The starting design was a 126-residue nanobody that sat against fructose-bisphosphatase with all three of its CDR loops. Every structure and binding outcome described here came from a predictive model, and none was measured.

Target sequence: MPETKFDEIAVGRGTDLVTLTRWVLAQQQYVPEATGDLTLLLTSIQFGCKFVASKVKQAGLVNLLGLTGTANVQGEDVKKLDLLANDIFRNALISSGKACVLVSEEDENAMVIQDHNQRGKYIVTFDPLDGSSNIDCGVSIGTIFGIFKVADHENPTEKDLLRNGRELIAAGYCMYGSYCEMILSVGNGVNGFTLDPAIGEFIMTHPDTTLL

Starting nanobody: QVQLVESGGGLVQAGDSLRLSCAASGRNFFLMAYGWFRQALGKEREFVAVISLINGYIYYTDSVKGRFTISRDNAKNTVYLQMNSLKPEDTAVYYCARGVVFFRKFFAEEGWYEYWGQGTQVTVSS

Predicted complex (target, then binder):
């Protein structure tokens, strides 16, 4: 991890670590109509990322990417992992109760959540295993997601993403390399978090970063 | 706030090369993408190429694939479009655009780009 001059990397000390969830909660304190729904949605996304990270590691893709040019990954195995990652994220997002429309890079059509008991106010877009088709080019592999709010979440459609009136609330990218790292923005700057596998939490390691 | 300034256009002959530059001011947000679009006289503006800042994904429209190369220089906050083997049908005003475009199925959609340059003319004579 590069040390930069952006405030000497203000990470929590000792037993007072800044987790992604704690940081999001702190940001929500300044939103007058915050209900905790974004925090709960991002908790489900963190679970999806941890689950996919474990499957990418079990498949040996982390090690293969680190040994560029020495691996021979079967195309069928990569496709199965794509489908598994897609299922992981759809299930996590549906069960969150915080989304109304899911848009996956792996699905032809958007999923409009019909059950009012499971339907929330956010549109979530995601590419559950981005970069898997370019593994032989040394491109990193990860999950990309976006969280949007629309004016009329009672009758949502996929077209709401292509119209004025959508509002980007948060977006992130979780990279599955030697470390599992997430970059997140909730609209004011970009922050980096590293998964500590021993405690199962994303810990802030790069506050207010502009680029990786 | 965000300003995009294209440069490098001009008049060239078929088979020549040009490099367009897009100098960006303002803060980069890692989920941003820079796109090149072009508009020939009397035609609709069309997608040419895009580079995503998050992971460096690059996409080209079919008619320029293999001839054009998009790249960026983070230190200069500049995006480039290297155009080789130019053809008369490449004649157009070229626009640099920036937006929150990380989803491959939408990167050719103008509605995902919030900021646009004023354009630079490229004319390729036969």
């Amino acid at each position: 991890m590069p040390e930069t001059k952006f405030d000497e990397i203000a990470v929590g000390r000792g037993t007072d670590l800044v987790t992604l969830t704690r940081w999001v909660l702190a940001q929500q304190q300044y939103v007058p109509e915050a209900t905790g729904d974004l925090t709960l949605l991002l908790t489900s996304i963190q679970f999806g990322c941890k689950f996919v990270a474990s499957k990418v590691k079990q498949a040996g893709l982390v090690n293969l990417l680190g040994l560029t040019g020495t691996a021979n990954v079967q195309g069928e195995d990569v496709k199965k992992l794509d489908l598994l990652a897609n299922d992981i994220f759809r299930n996590a997002l549906i069960s969150s109760g915080k989304a109304c429309v899911l848009v996956s890079e792996e699905d032809e059509n958007a999923m409009v959540i019909q059950d009012h008991n499971q339907r929330g106010k956010y549109i979530v877009t995601f590419d559950p295993l981005d970069g898997s088709s370019n593994i032989d080019c040394g491109v990193s592999i990860g999950t990309i997601f976006g969280i949007f709010k629309v004016a009329d979440h009672e009758n949502p459609t996929e077209k709401d993403l292509l119209r004025n009136g959508r509002e980007l609330i948060a977006a992130g990218y979780c990279m599955y390399g030697s470390y599992c790292e997430m970059i997140l923005s909730v609209g004011n700057g970009v922050n980096g978090f590293t998964l500590d596998p021993a405690i199962g939490e994303f810990i802030m390691t790069h506050p207010d970063t502009t680029l990786l | 706030q965000v300003q995009l300034v294209e440069s490098g256009g001009g008049l060239v002959q078929a088979g020549d090369s040009l490099r367009l530059s897009c100098a960006a001011s303002g803060r980069n947000f890692f989920l941003m993408a820079y796109g090149w679009f072009r508009q020939a006289l009397g035609k609709e503006r069309e997608f040419v190429a895009v580079i995503s800042l998050i992971n460096g994904y690059i996409y080209y429209t079919d008619s320029v694939k293999g001839r054009f190369t998009i790249s960026r220089d983070n230190a200069k906050n500049t995006v480039y479009l290297q155009m080789n083997s130019l053809k008369p049908e490449d004649t157009a005003v070229y626009y640099c655009a920036r937006g929150v475009v990380f989803f491959r199925k939408f990167f050719a959609e103008e509605g995902w780009y919030e900021y646009w340059g004023q354009g630079t003319q490229v004319t390729v004579s036969s």

Residues are numbered sequentially along each chain and belong to the binder unless assigned to the target. In CDR1, F29, F30 and L31 covered a largely nonpolar patch including target A171, I183 and V190. CDR2 lay by target Y173 and the loop carrying target D130. CDR3 reached from acidic target E105 to helical target L161 and L162.

The first variant carried I54V and R104K, and the prediction was enhanced binding. In CDR2, the shorter valine still rested on target Y173. In CDR3, lysine replaced arginine's salt bridge to target E105 with a backbone hydrogen bond to the same residue. These contacts did not clearly explain the gain. Both substitutions were carried into the parent, the best design so far and the basis for each subsequent comparison.

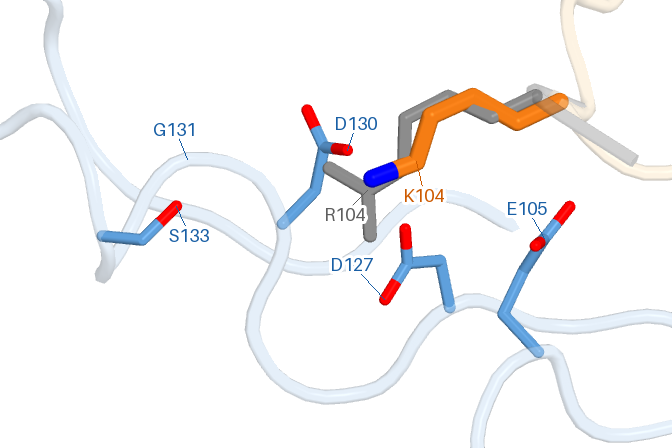
R104K near target E105, D127 and D130, with the old side chain gray, the new one orange and target residues blue. In every panel, a dashed line is a polar contact in that particular model; some don't hold up in repeat predictions, and the text doesn't count them.

With Y57R and E114D, the modelled interaction was reinforced. Y57 in CDR2 had only grazed target G131 and S133 in the parent, whereas arginine formed a salt bridge with target D130. In CDR3, D114 exchanged a marginal contact with target L168 for a salt bridge to target R166. Matching these two loop charges probably helped, though their contributions were not separated. Both substitutions were retained.

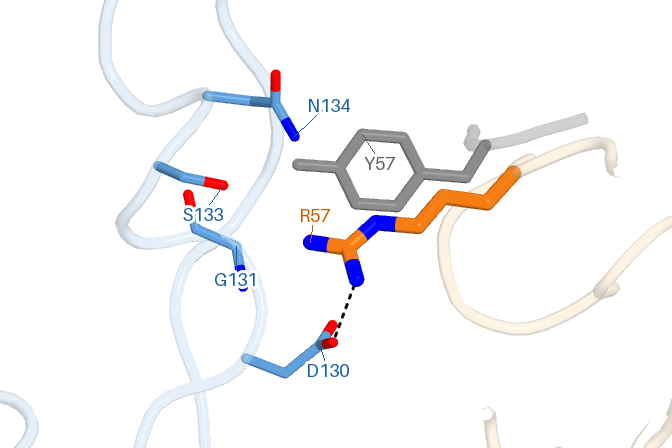
Y57R beside target D130, G131, S133 and N134.

Introducing F29S and F107A decreased the predicted affinity. F29 had lain against target G189 and V190, while serine made a backbone hydrogen bond to target S185 instead. Position 107 in CDR3 had no stable target contact in either form. Removing nonpolar bulk may have cost packing or loop support, and the parent was kept.

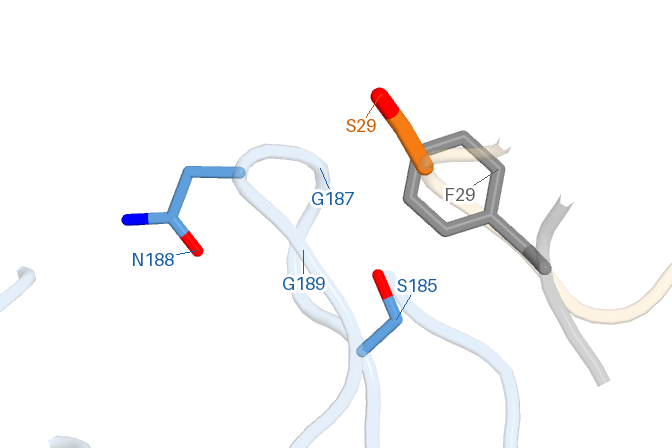
F29S near target S185 and G189, with the old binder superimposed on the new pose.

The next variant combined V54I and N55Y in CDR2, and predicted binding was reduced. Isoleucine kept target Y173 but lost the contact that valine had with target I144. Tyrosine leaned on target D130 and I144, giving up asparagine's hydrogen bond to the aspartate. A small polar side chain may have suited that carboxylate better than a ring. Neither substitution was adopted.

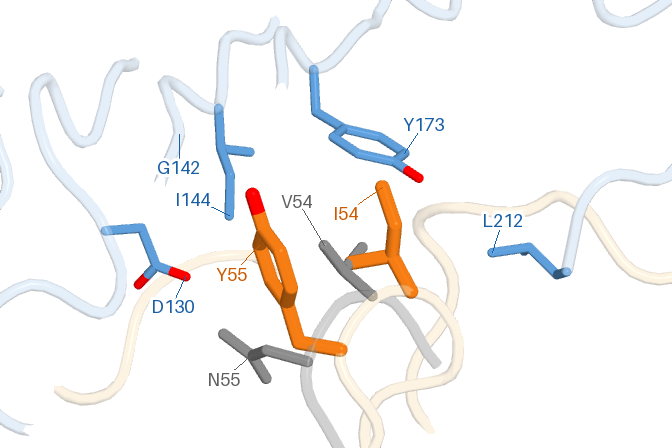
N55Y and V54I among target D130, I144 and Y173.

With R27V and F30W in CDR1, the computed interaction was undermined. Valine could not maintain arginine's salt bridge to target D208. Tryptophan still met target I183 and L211, but no longer target V190. Either the missing charge pair or a poor fit of the larger ring could have been responsible, and the parent stood.

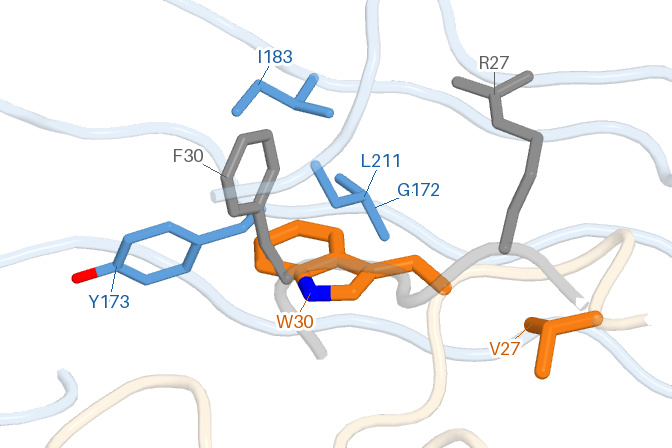
F30W and R27V with target I183 and L211, the old binder overlaid on the new pose.

Placing F103Y and D114E in CDR3 lowered the expected affinity. Tyrosine gained a hydrogen bond to the backbone of target S104 but left the strand residues, target T125 and F126, that phenylalanine had covered. Because E114 preserved the salt bridge to target R166, the displaced ring seemed the likelier cause, although it was not tested alone. The variant was discarded.

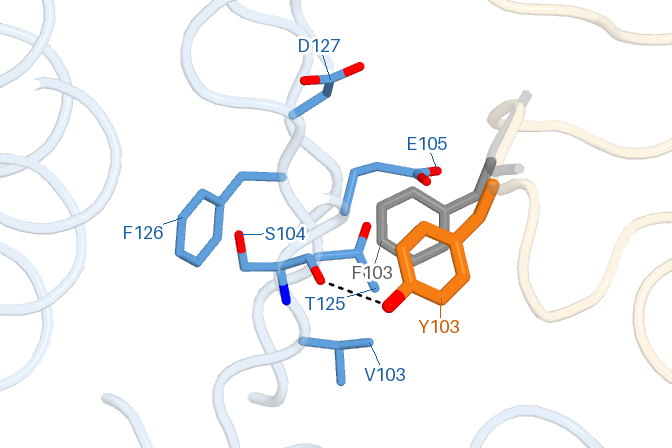
F103Y among target V103, S104, E105, T125 and F126.

For R57F with D114G, the prediction was greatly reduced binding. Neither new residue held a target contact, so the salt bridges to target D130 and R166 both disappeared. F30 and F106 also lost some packing. The result was consistent with a need for complementary charge at one or both sites, and the parent was unchanged.

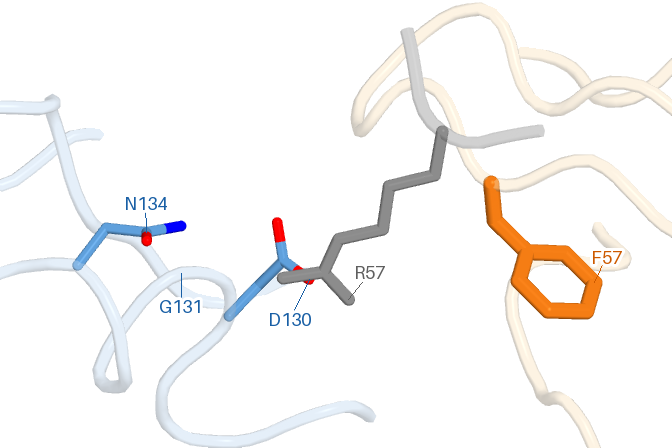
R57F near target D130, G131 and N134.

After F29I and F30L, the modelled binding strength was essentially undisturbed. Isoleucine lost the packing against target G189 and V190, and leucine touched target L212 in place of target I183, V190 and L211. The two rings therefore appeared dispensable when the replacements were aliphatic and hydrophobic. With no clear gain, the parent remained.

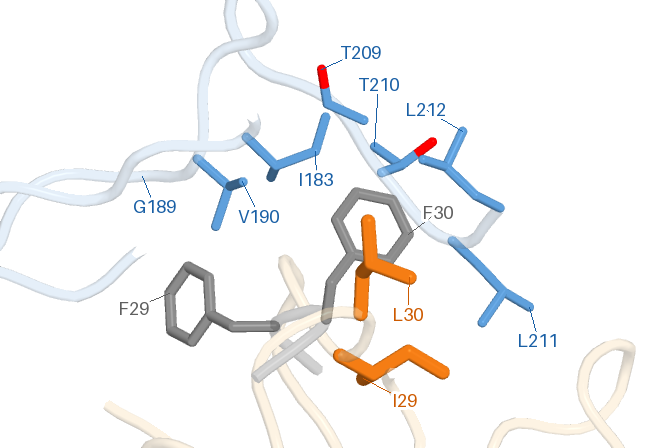
F30L and F29I near target I183, V190, L211 and L212.

Introducing F30Y and R57N sharply decreased the predicted affinity. Tyrosine kept target V190 but traded target I183 and L211 for target L212, and the pose shifted. Short, neutral asparagine lost the link to target D130. That loss, or a hydroxyl on a nonpolar patch, may have unsettled the interface. Both substitutions were dropped.

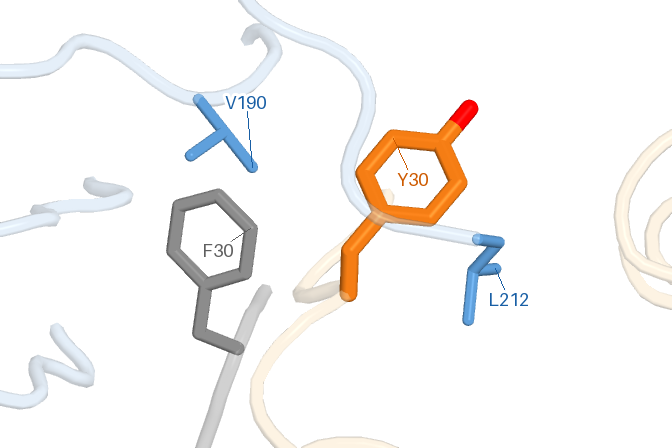
F30Y by target V190 and L212, with the old binder superimposed on the new pose.

Another variant paired N28V with G111W, and computed binding was much weaker. Position 28 in CDR1 stayed at the fringe of the interface. In CDR3, tryptophan pressed onto target L161 and L162, which glycine had only brushed, while F106, E109 and W112 all lost target L162. The added ring seemed to crowd out existing contacts, and the parent was kept.

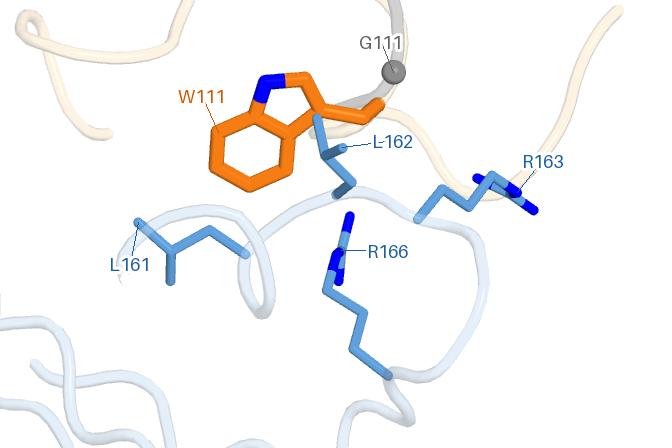
G111W beside target L161, L162 and R166.

With V100F and K104Y in CDR3, the predicted interaction was severely undermined. Valine had rested on target L168, whereas phenylalanine also reached target I144, F145, G146 and A171 in a shifted pose. Y104 lost lysine's contacts with target E105, and neighbouring K105 let go of it too. The broader nonpolar contact apparently did not compensate for releasing this acidic loop. The variant was set aside.

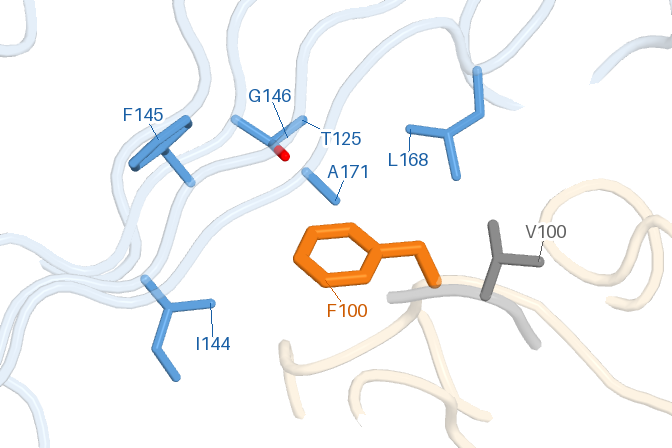
V100F among target I144, F145, G146, L168 and A171.

Introducing G111Y and W112R decreased the modelled affinity. W112 had filled a hydrophobic site formed by target F148, L161 and L162, but arginine instead formed a salt bridge with target E105 and bonded to nearby backbone. Y111 settled on target L162 and hydrogen-bonded to the backbone of target E108. The binder moved and F103 lost its strand contacts, suggesting that new polar bonds were a poor exchange for aromatic packing. Neither substitution was retained.

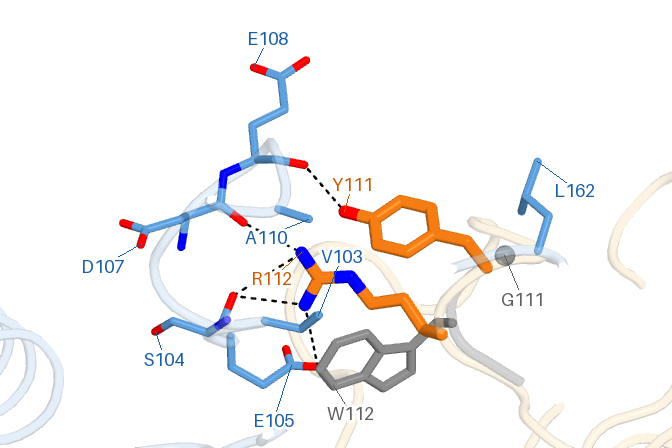
W112R and G111Y near target E105, E108 and L162, with the old binder overlaid on the new pose.

R57H was examined with G111Q, and the prediction was far weaker binding. Histidine, shorter than arginine and mostly uncharged, lost the salt bridge to target D130 and merely skimmed target V139. Q111 made a backbone hydrogen bond to target R166. The parent stood. Every replacement of R57 had accompanied a large decline, though always alongside a second substitution.

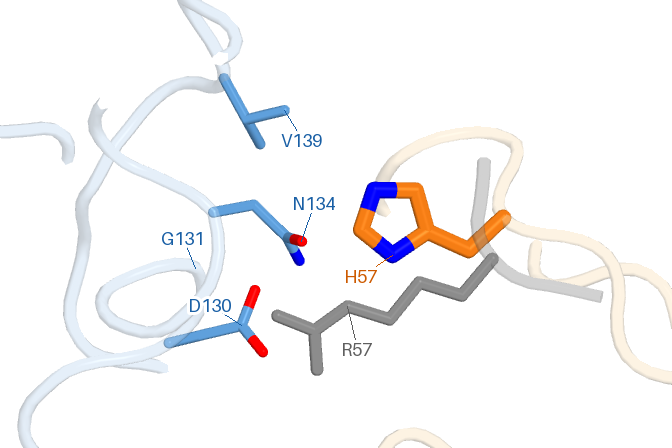
R57H near target D130 and V139.

With W112E and D114Y, the computed interaction was greatly weakened. Glutamate took over the pairing with target R166 but abandoned tryptophan's hydrophobic site, while tyrosine lay against target R163 and L168 in an altered pose. Relocating the charge seemingly could not make up for the missing indole, and the variant was rejected.

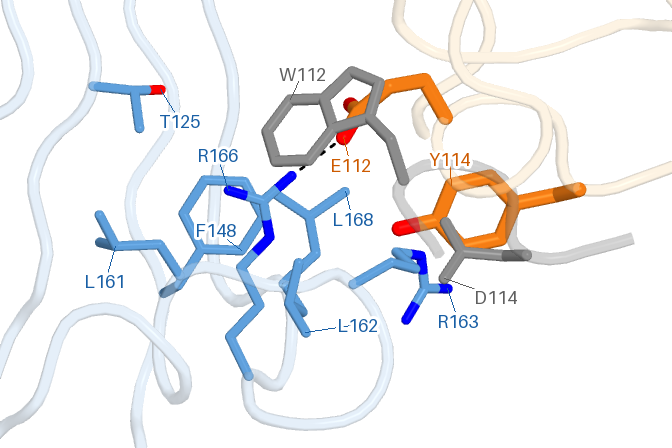
W112E and D114Y among target F148, L161, L162, R166 and L168.

Placing F102S and D114G in CDR3 strongly decreased the expected affinity. Position 102 only grazed target I144 before and after, whereas glycine removed the salt bridge to target R166. W112 also lost target L162. This again pointed to the acidic side chain, although a looser loop could have contributed. The parent was kept.

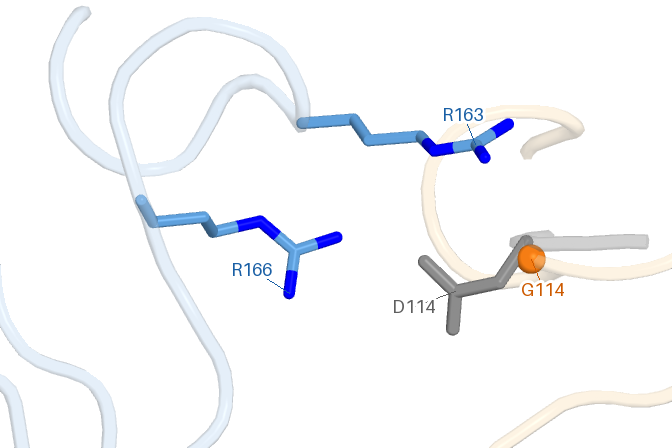
D114G beside target R163 and R166.

For L31F with V54F, the prediction was enhanced binding. In CDR1, F31 preserved leucine's contacts with target A171 and G172 and added target Y173 and I183. In CDR2, F54 covered target I144 and Y173, as valine had. Two rings converging on target Y173 plausibly filled this nonpolar strand surface more completely, though neither could be credited alone. Both were retained.

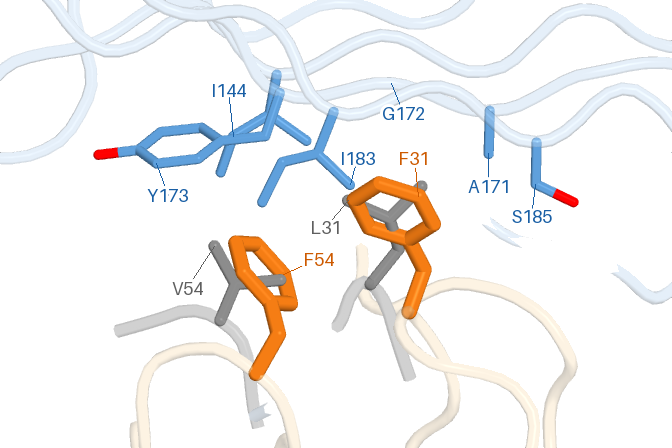
L31F and V54F among target I144, A171, G172, Y173 and I183.

This variant was the best overall and was predicted to bind far better than the starting design, from which it differed by L31F, I54F, Y57R, R104K and E114D.

Final nanobody: QVQLVESGGGLVQAGDSLRLSCAASGRNFFFMAYGWFRQALGKEREFVAVISLFNGRIYYTDSVKGRFTISRDNAKNTVYLQMNSLKPEDTAVYYCARGVVFFKKFFAEEGWYDYWGQGTQVTVSS

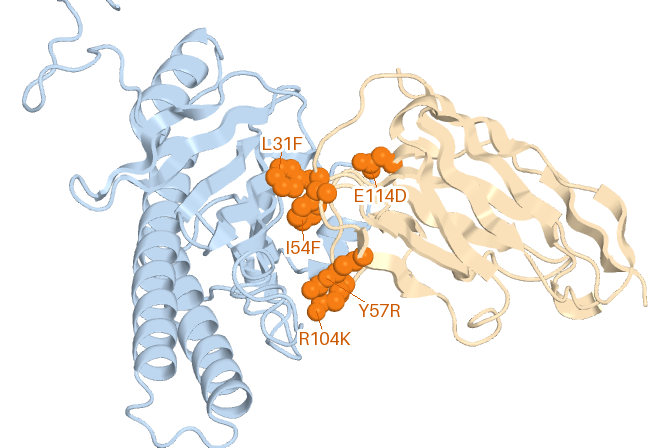
The final complex, with the target pale blue, the binder pale orange and side chains that differ from the start as orange spheres.

Taken together, the predictions favored hydrophobic packing supported by matched charges. In the confidently modelled final interface, F31 and F54 covered the strands around target Y173, F103 lay on target T125 and F126, and F106 and W112 held target L161 and L162. Arginine was preferred at 57, opposite target D130, and an acidic residue at 114, opposite target R166, while K104 and K105 bonded through their backbones to target E105. Positions 29 and 30 tolerated aliphatic side chains. Because substitutions came in pairs, these preferences remained inferences. The predictions disfavored removing either salt bridge, placing charge at 112, adding hydroxyls at 30 or 103, and enlarging 55, 100 or 111, even where the larger residue gained contacts of its own.